# A nanobody against a bacterial cupin domain-containing protein

A methionine on a loop, just after two glycines, is the landmark of this site on a bacterial cupin domain-containing protein. It offers a flexible, nonpolar side chain, while the glycines leave the neighboring backbone open to close approach. All structures and binding outcomes here are computational predictions, and none comes from an experiment.

Target sequence: MKMTTTVKNAALDGSDFAPGLREYFEYRDTGVKEATGGMYAAHVIRAVAGKEVEPLWHTHTVGFQLFFVLQGWVEFEYEDIGVVRLEKGGSAFQPPNVRHRELRHSDDLEVLEIVSPAAFATSIVEEK

Starting nanobody (VHH) sequence: EVQLVESGGGLVQAGGSLRLSCVASGITLSDKAMAWYRQPPGNERDWVATIHDDRALYADSVKGRFTVSRDNAKNTLYLQMNSLEPEDTATYYCWDALDEIWGQGTLVTVSS

Backbone model:
């Protein structure tokens, strides 16, 4: 399927967010996965208030992964650079298979995530 | 039912070349982003390359040595691997990111 121009506005009431695998996050689709035939995906992730993060070490099989904070804050720990806190306007590029975990986030967190390819595996790994 | 079947792996000496194939059935590759991954022994899968239409992206570790391509008439994805190094030893998988389908893998062993 050829790449097509795709435009989606956010619903004012947040009704376009859906649950994902993690109980502490919901996801809003932007249509990029379908529009690019799986070359890229982009979605908005928001926190579900009152849910606790499970801070397990992970890797992802991405070729490219970018987080950009739209609202609130999030703390990550990266094996190579340690603990970082991203606030509104902050960004993190995550290289392939970097070991990391989320420690905590604000109840009002919203982030944009852009990845390539559009879907990837996540593996829980042991701390080093 | 969708299947991806890799082939072309084997034993090769450092500096050598191999061409891997991934034959798809049940889907048409021409409209999809297709990727190659590799899993070194005892390690996690690593992204190698992605192709959609005529645009290809490569991991830094393989740029200039590997070329991803496809033959739409044969519904087949290729990975041409040149100047192979022992670090390229891995099981190589093709990946359909849109449909989230892995192939079964083909083993490449590069001897020093």
């Amino acid at each position: 399927m050829k790449m097509t121009t795709t435009v989606k506005n956010a619903a004012l009431d947040g009704s376009d967010f859906a649950p994902g695998l993690r109980e502490y996050f919901e996801y809003r689709d932007t249509g990029v996965k379908e529009a690019t035939g799986g070359m890229y995906a982009a979605h908005v992730i928001r926190a579900v208030a009152g849910k606790e993060v499970e801070p397990l070490w992970h890797t992802h099989t991405v070729g490219f992964q970018l987080f950009f904070v739209l609202q609130g804050w999030v703390e990550f720990e990266y094996e190579d650079i340690g603990v970082v806190r991203l606030e509104k306007g902050g960004s993190a590029f995550q290289p392939p298979n970097v070991r990391h975990r989320e420690l905590r986030h604000s109840d009002d967190l919203e982030v944009l995530e852009i990845v390539s390819p559009a879907a990837f595996a996540t593996s829980i790994v042991e701390e080093k | 039912e969708v299947q991806l079947v890799e082939s072309g792996g084997g034993l090769v000496q450092a500096g050598g070349s191999l061409r891997l194939s991934c034959v798809a059935s049940g889907i048409t590759l021409s409209d999809k982003a297709m990727a190659w991954y590799r899993q070194p022994p005892g390690n996690e899968r690593d992204w190698v390359a992605t192709i959609h239409d005529d645009r290809a992206l490569y991991a830094d570790s393989v740029k200039g040595r590997f070329t991803v391509s496809r033959d739409n008439a044969k519904n087949t994805l290729y990975l041409q691997m040149n100047s192979l190094e022992p670090e390229d030893t891995a099981t190589y998988y093709c990946w359909d990111a849109l449909d989230e389908i892995w192939g079964q893998g083909t083993l490449v062993t590069v001897s020093s």

Numbering runs sequentially along each chain, without an antibody scheme. At the start, the binder's three variable loops, CDR1 to CDR3, gather around target G37, G38 and M39. CDR3 also reaches target K33 and A119, and the framework meets target T59, T61, G63, N97 and P117. Each variant is compared with the template, the best design so far.

## CDR3 at target A119 and the K33 helix

The first variant changes W to D at position 95 in CDR3, and predicted binding is much weaker. The tryptophan rests against target A119, whereas the aspartate variant has no reliable placement. Burying a charge beside a nonpolar residue is probably costly.

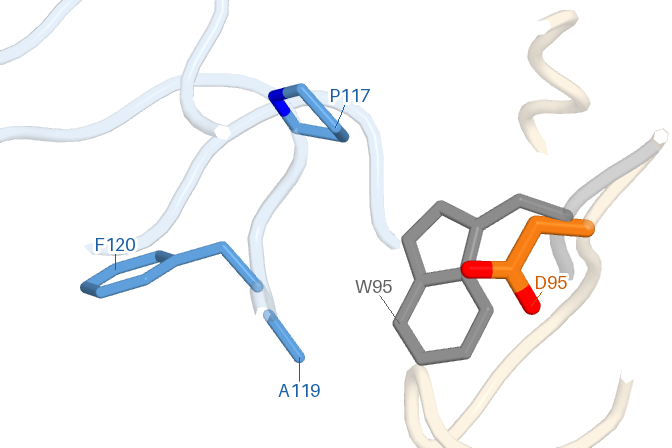
W to D at position 95, overlaid on the template's pose, with the old side chain gray, the new one orange and target P117, A119 and F120 blue. These views use one predicted model apiece and draw its polar contacts as dashes; only those that persist from model to model count as bonds in the text.

With W to M at position 95, predicted affinity rises. Methionine keeps the contact with target A119, and its slimmer, flexible chain may let CDR3 settle: binder A97 gains a backbone hydrogen bond with A119. Binder H52 and L57 gain packing on target T36 and Y40, respectively. Hydrogen bonds to target T59 and T36 are lost, as is binder E100's salt bridge with target K33. This variant becomes the template.

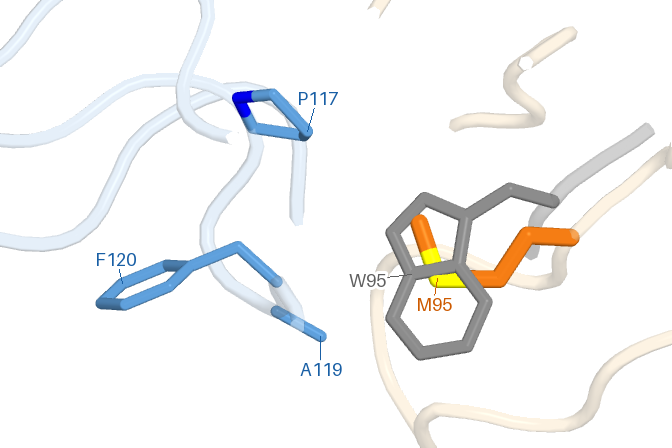
W to M at position 95, beside target P117, A119 and F120.

Changing L to F at position 98 in CDR3 makes the modelled interaction much weaker. Leucine lies against target K33, G37 and G38, with a backbone hydrogen bond to K33. Phenylalanine yields no dependable pose on this template, so the contacts leave the cause open.

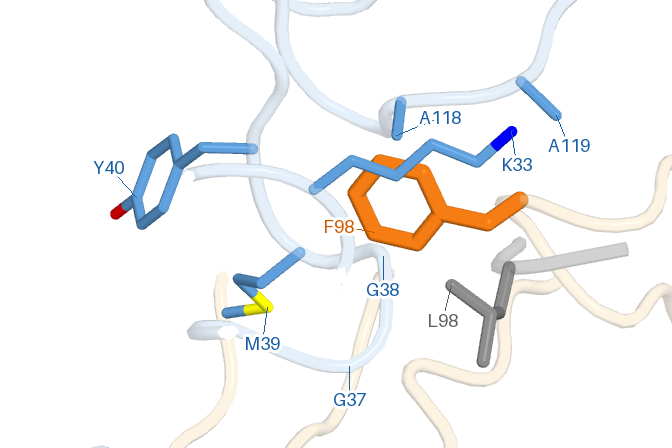
L to F at position 98, overlaid on the template's pose near target K33, G37, G38 and A119.

## Around target G37, M39 and A119

The variant with T to P at position 50 in CDR2 ranks far lower. Threonine touches target M39, and the proline variant cannot be placed with confidence. Proline removes a backbone NH and may distort the strand that supports this loop.

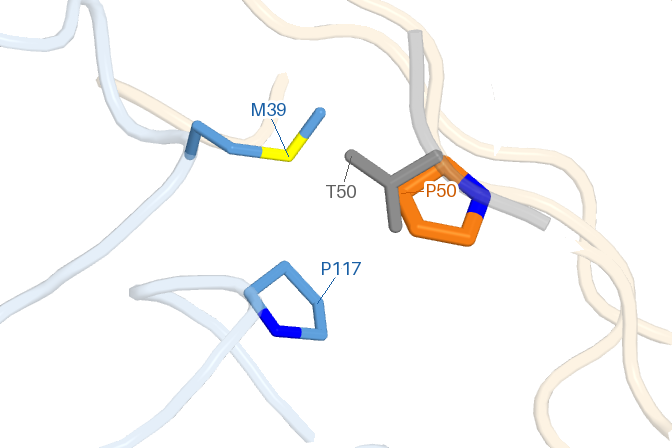
T to P at position 50, beside target M39 and P117.

After M to Q at position 95, predicted affinity falls sharply. Methionine's contact with target A119 gives way to an uncertain pose. Glutamine is similar in length, which points to its polar amide as the likely problem.

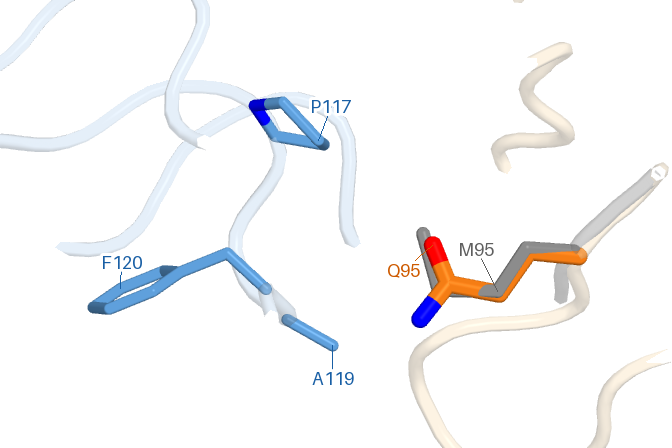
M to Q at position 95, overlaid on the template's pose near target P117, A119 and F120.

Substituting A to V at position 33 in CDR1 is expected to give a much weaker binder. Alanine nestles against target G38 and M39 while its backbone hydrogen-bonds to that of target G37. The valine variant has no trustworthy pose, perhaps because such close backbones leave no room for extra methyl groups.

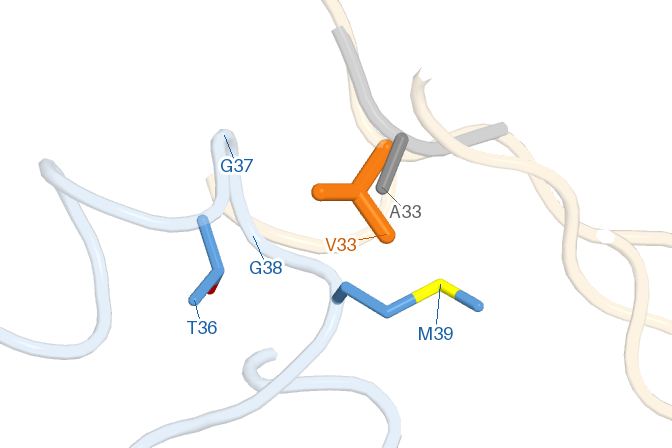
A to V at position 33, overlaid on the template's pose near target T36 through M39.

With A to P at position 33, predicted binding is also much weaker, and no clear arrangement emerges. Proline's ring constrains the backbone and cannot donate a hydrogen bond, which could disrupt the pairing that alanine makes with target G37.

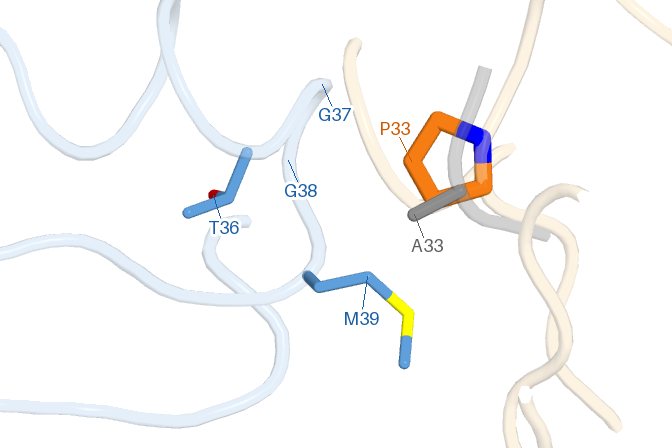
A to P at position 33, beside target T36 through M39.

Changing M to I at position 95 ranks far lower. Methionine sits on target A119, but the isoleucine variant finds no convincing fit. Both are nonpolar, so shape probably matters too: isoleucine branches right next to the backbone, unlike methionine or tryptophan.

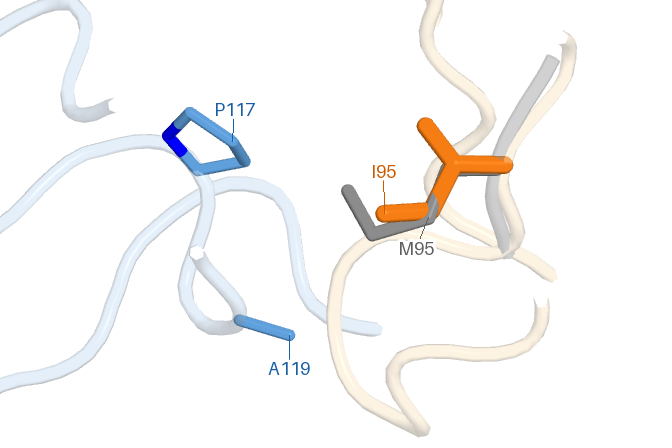
M to I at position 95, overlaid on the template's pose near target P117 and A119.

For T to Y at position 50, the modelled interaction gets much weaker. Threonine's packing against target M39 is replaced by a poorly defined complex. A phenol ring may simply be too large for this space.

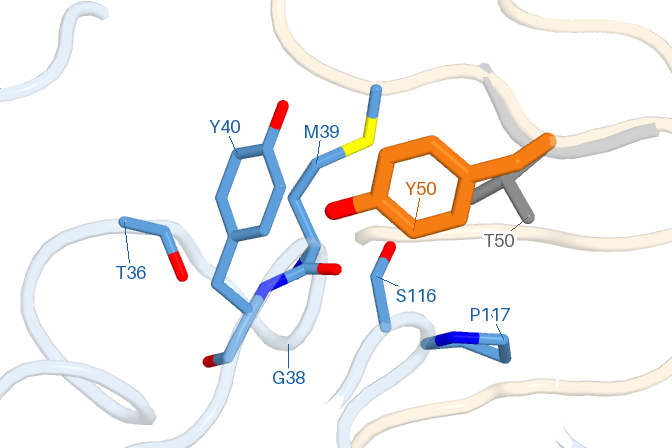
T to Y at position 50, overlaid on the template's pose near target M39, Y40, S116 and P117.

With T to F at position 50, predicted affinity again falls steeply, and the pose is unreliable. Phenylalanine lacks tyrosine's hydroxyl, so ring bulk where threonine meets target M39 is the likelier shared cause.

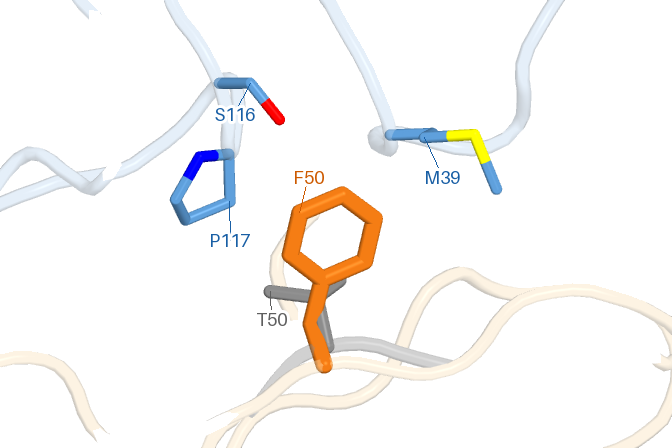
T to F at position 50, beside target M39, S116 and P117.

The substitution A to L at position 33 makes predicted binding much weaker. No credible pose replaces alanine's close fit along target G37 through M39. Together with valine and proline, leucine suggests a tight limit on size here.

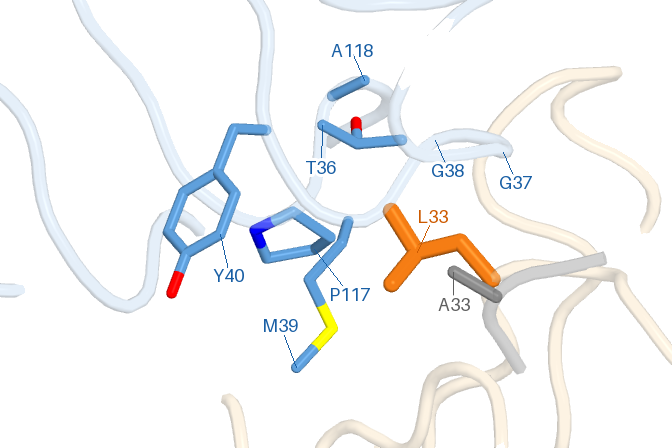
A to L at position 33, overlaid on the template's pose near target G37, G38, M39 and P117.

## The target's N terminus, K33 helix and M39 loop

The variant with R to I at position 55 in CDR2 is expected to be a stronger binder. Arginine only grazes target M39, whereas isoleucine packs against it, plausibly a better match for a nonpolar surface. Binder D53 shifts its hydrogen bond from the backbone of target M1 to that of M3, and binder H52 loses contact with target T36. The template now carries I55 and M95.

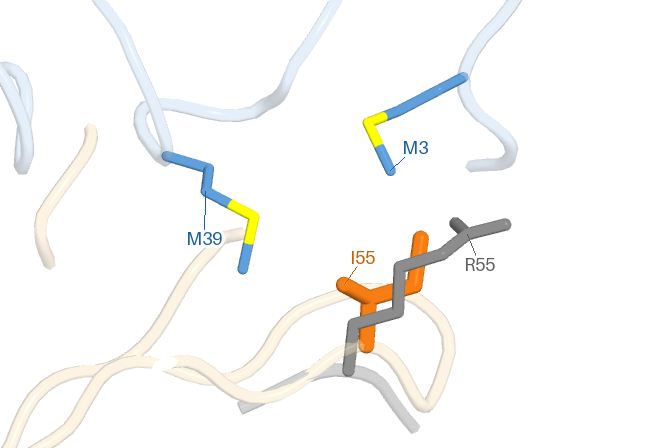
R to I at position 55, beside target M3 and M39.

On this template, L to F at position 98 ranks higher and is carried forward. Phenylalanine keeps the backbone hydrogen bond to target K33 and the packing on K33 and G37, and trades G38 for E34. Its ring may cover more of the helix. Elsewhere, binder H52 gains target G37, binder I55 moves from target M39 to M3, and binder Y37 leaves target P117.

The same substitution ranks far lower when position 55 is arginine, so its predicted effect depends on context. The contacts do not show why.

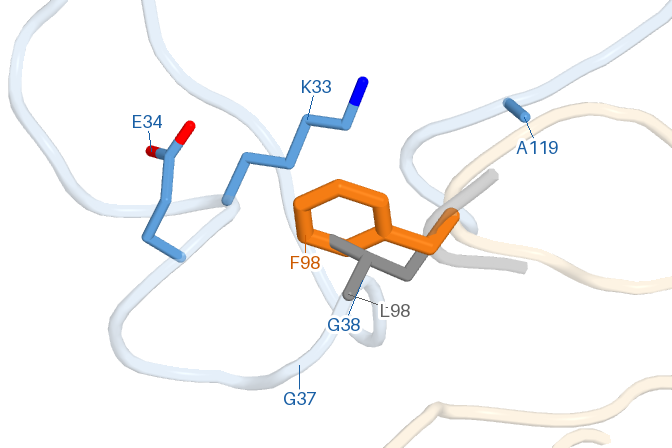
L to F at position 98, beside target K33, E34, G37, G38 and A119.

With T to A at position 50, predicted affinity falls. Alanine still touches target M39, but binder I55 loses its contact with target M3. Threonine seems to fill a space that alanine underfills and aromatic rings overfill.

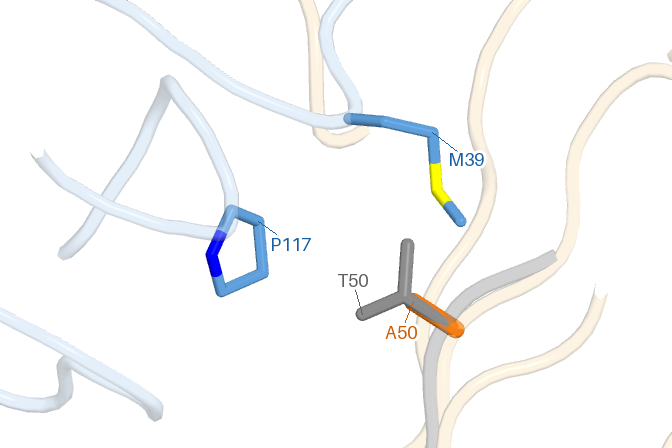
T to A at position 50, beside target M39 and P117.

Changing D to K at position 53 in CDR2 makes the modelled interaction much weaker. Aspartate lies against target M1 and K2, while the lysine variant's placement is uncertain. Repulsion from K2, and possibly the target's free amino terminus, is a reasonable explanation.

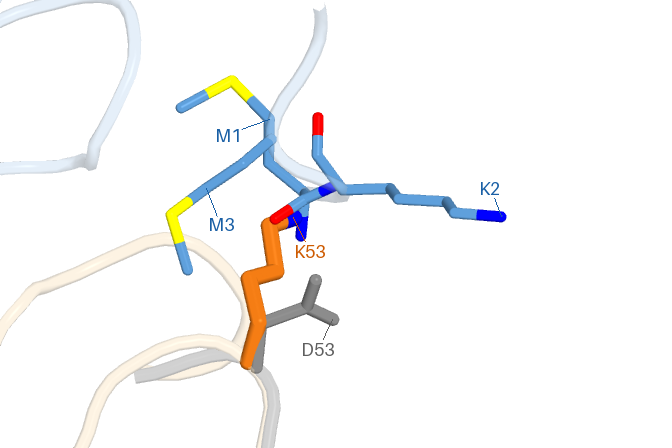
D to K at position 53, overlaid on the template's pose near target M1, K2 and M3.

After H to M at position 52 in CDR2, predicted binding is about the same. Methionine keeps histidine's contacts with target G37 and M39 and adds M1. However, binder D53 loses target K2, and binder I55 swings from target M3 to M39. These changes may offset one another, and the template keeps histidine.

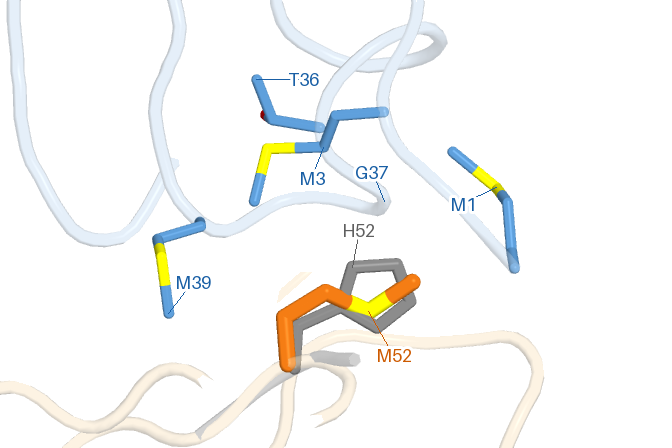
H to M at position 52, beside target M1, M3, T36, G37 and M39.

With D to E at position 53, predicted affinity is essentially unchanged. Glutamate retains the packing on target M1 and K2 and adds hydrogen bonds to the backbone of K2 and M3. Keeping the negative charge may matter more than these added bonds, which must compete with water. The template keeps aspartate.

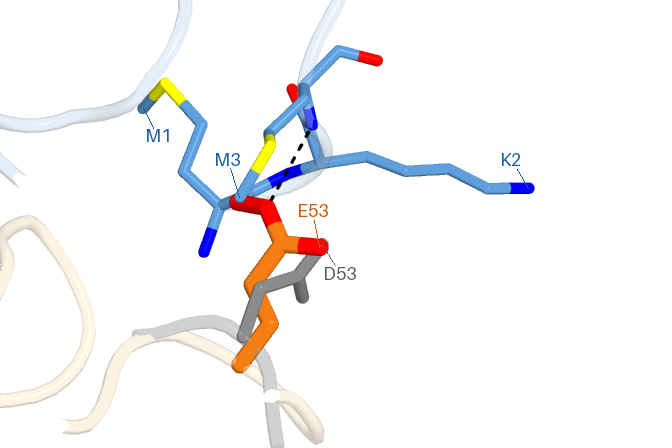
D to E at position 53, beside target M1, K2 and M3.

## The whole interface

The best design combines R to I at position 55, W to M at position 95 and L to F at position 98. It ranks far higher than the start, and its interface is predicted with confidence.

Final sequence: EVQLVESGGGLVQAGGSLRLSCVASGITLSDKAMAWYRQPPGNERDWVATIHDDIALYADSVKGRFTVSRDNAKNTLYLQMNSLEPEDTATYYCMDAFDEIWGQGTLVTVSS

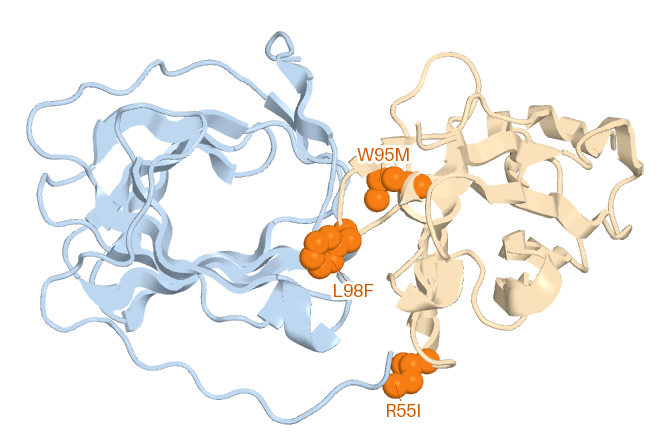
The final complex, with the target pale blue, the binder pale orange and side chains that differ from the start as orange spheres.

Against target G37 through M39, the predictions favor compact binder residues: alanine at 33, with its backbone hydrogen bond, and threonine at 50. Beside target A119, they favor flexible, nonpolar methionine at 95. Isoleucine at 55 suits the region of target M3 and M39, and phenylalanine at 98 is favored on the K33 helix when that isoleucine is present. Either acidic residue serves at 53 near target K2, and position 52 accepts histidine or methionine. Binder Y37, D46, W47, L57 and A97 also support the modelled interface, though no variant tests them.

The predictions disfavor proline or larger side chains at 33 and 50, trimming 50 to alanine, aspartate, glutamine or isoleucine at 95, and lysine at 53.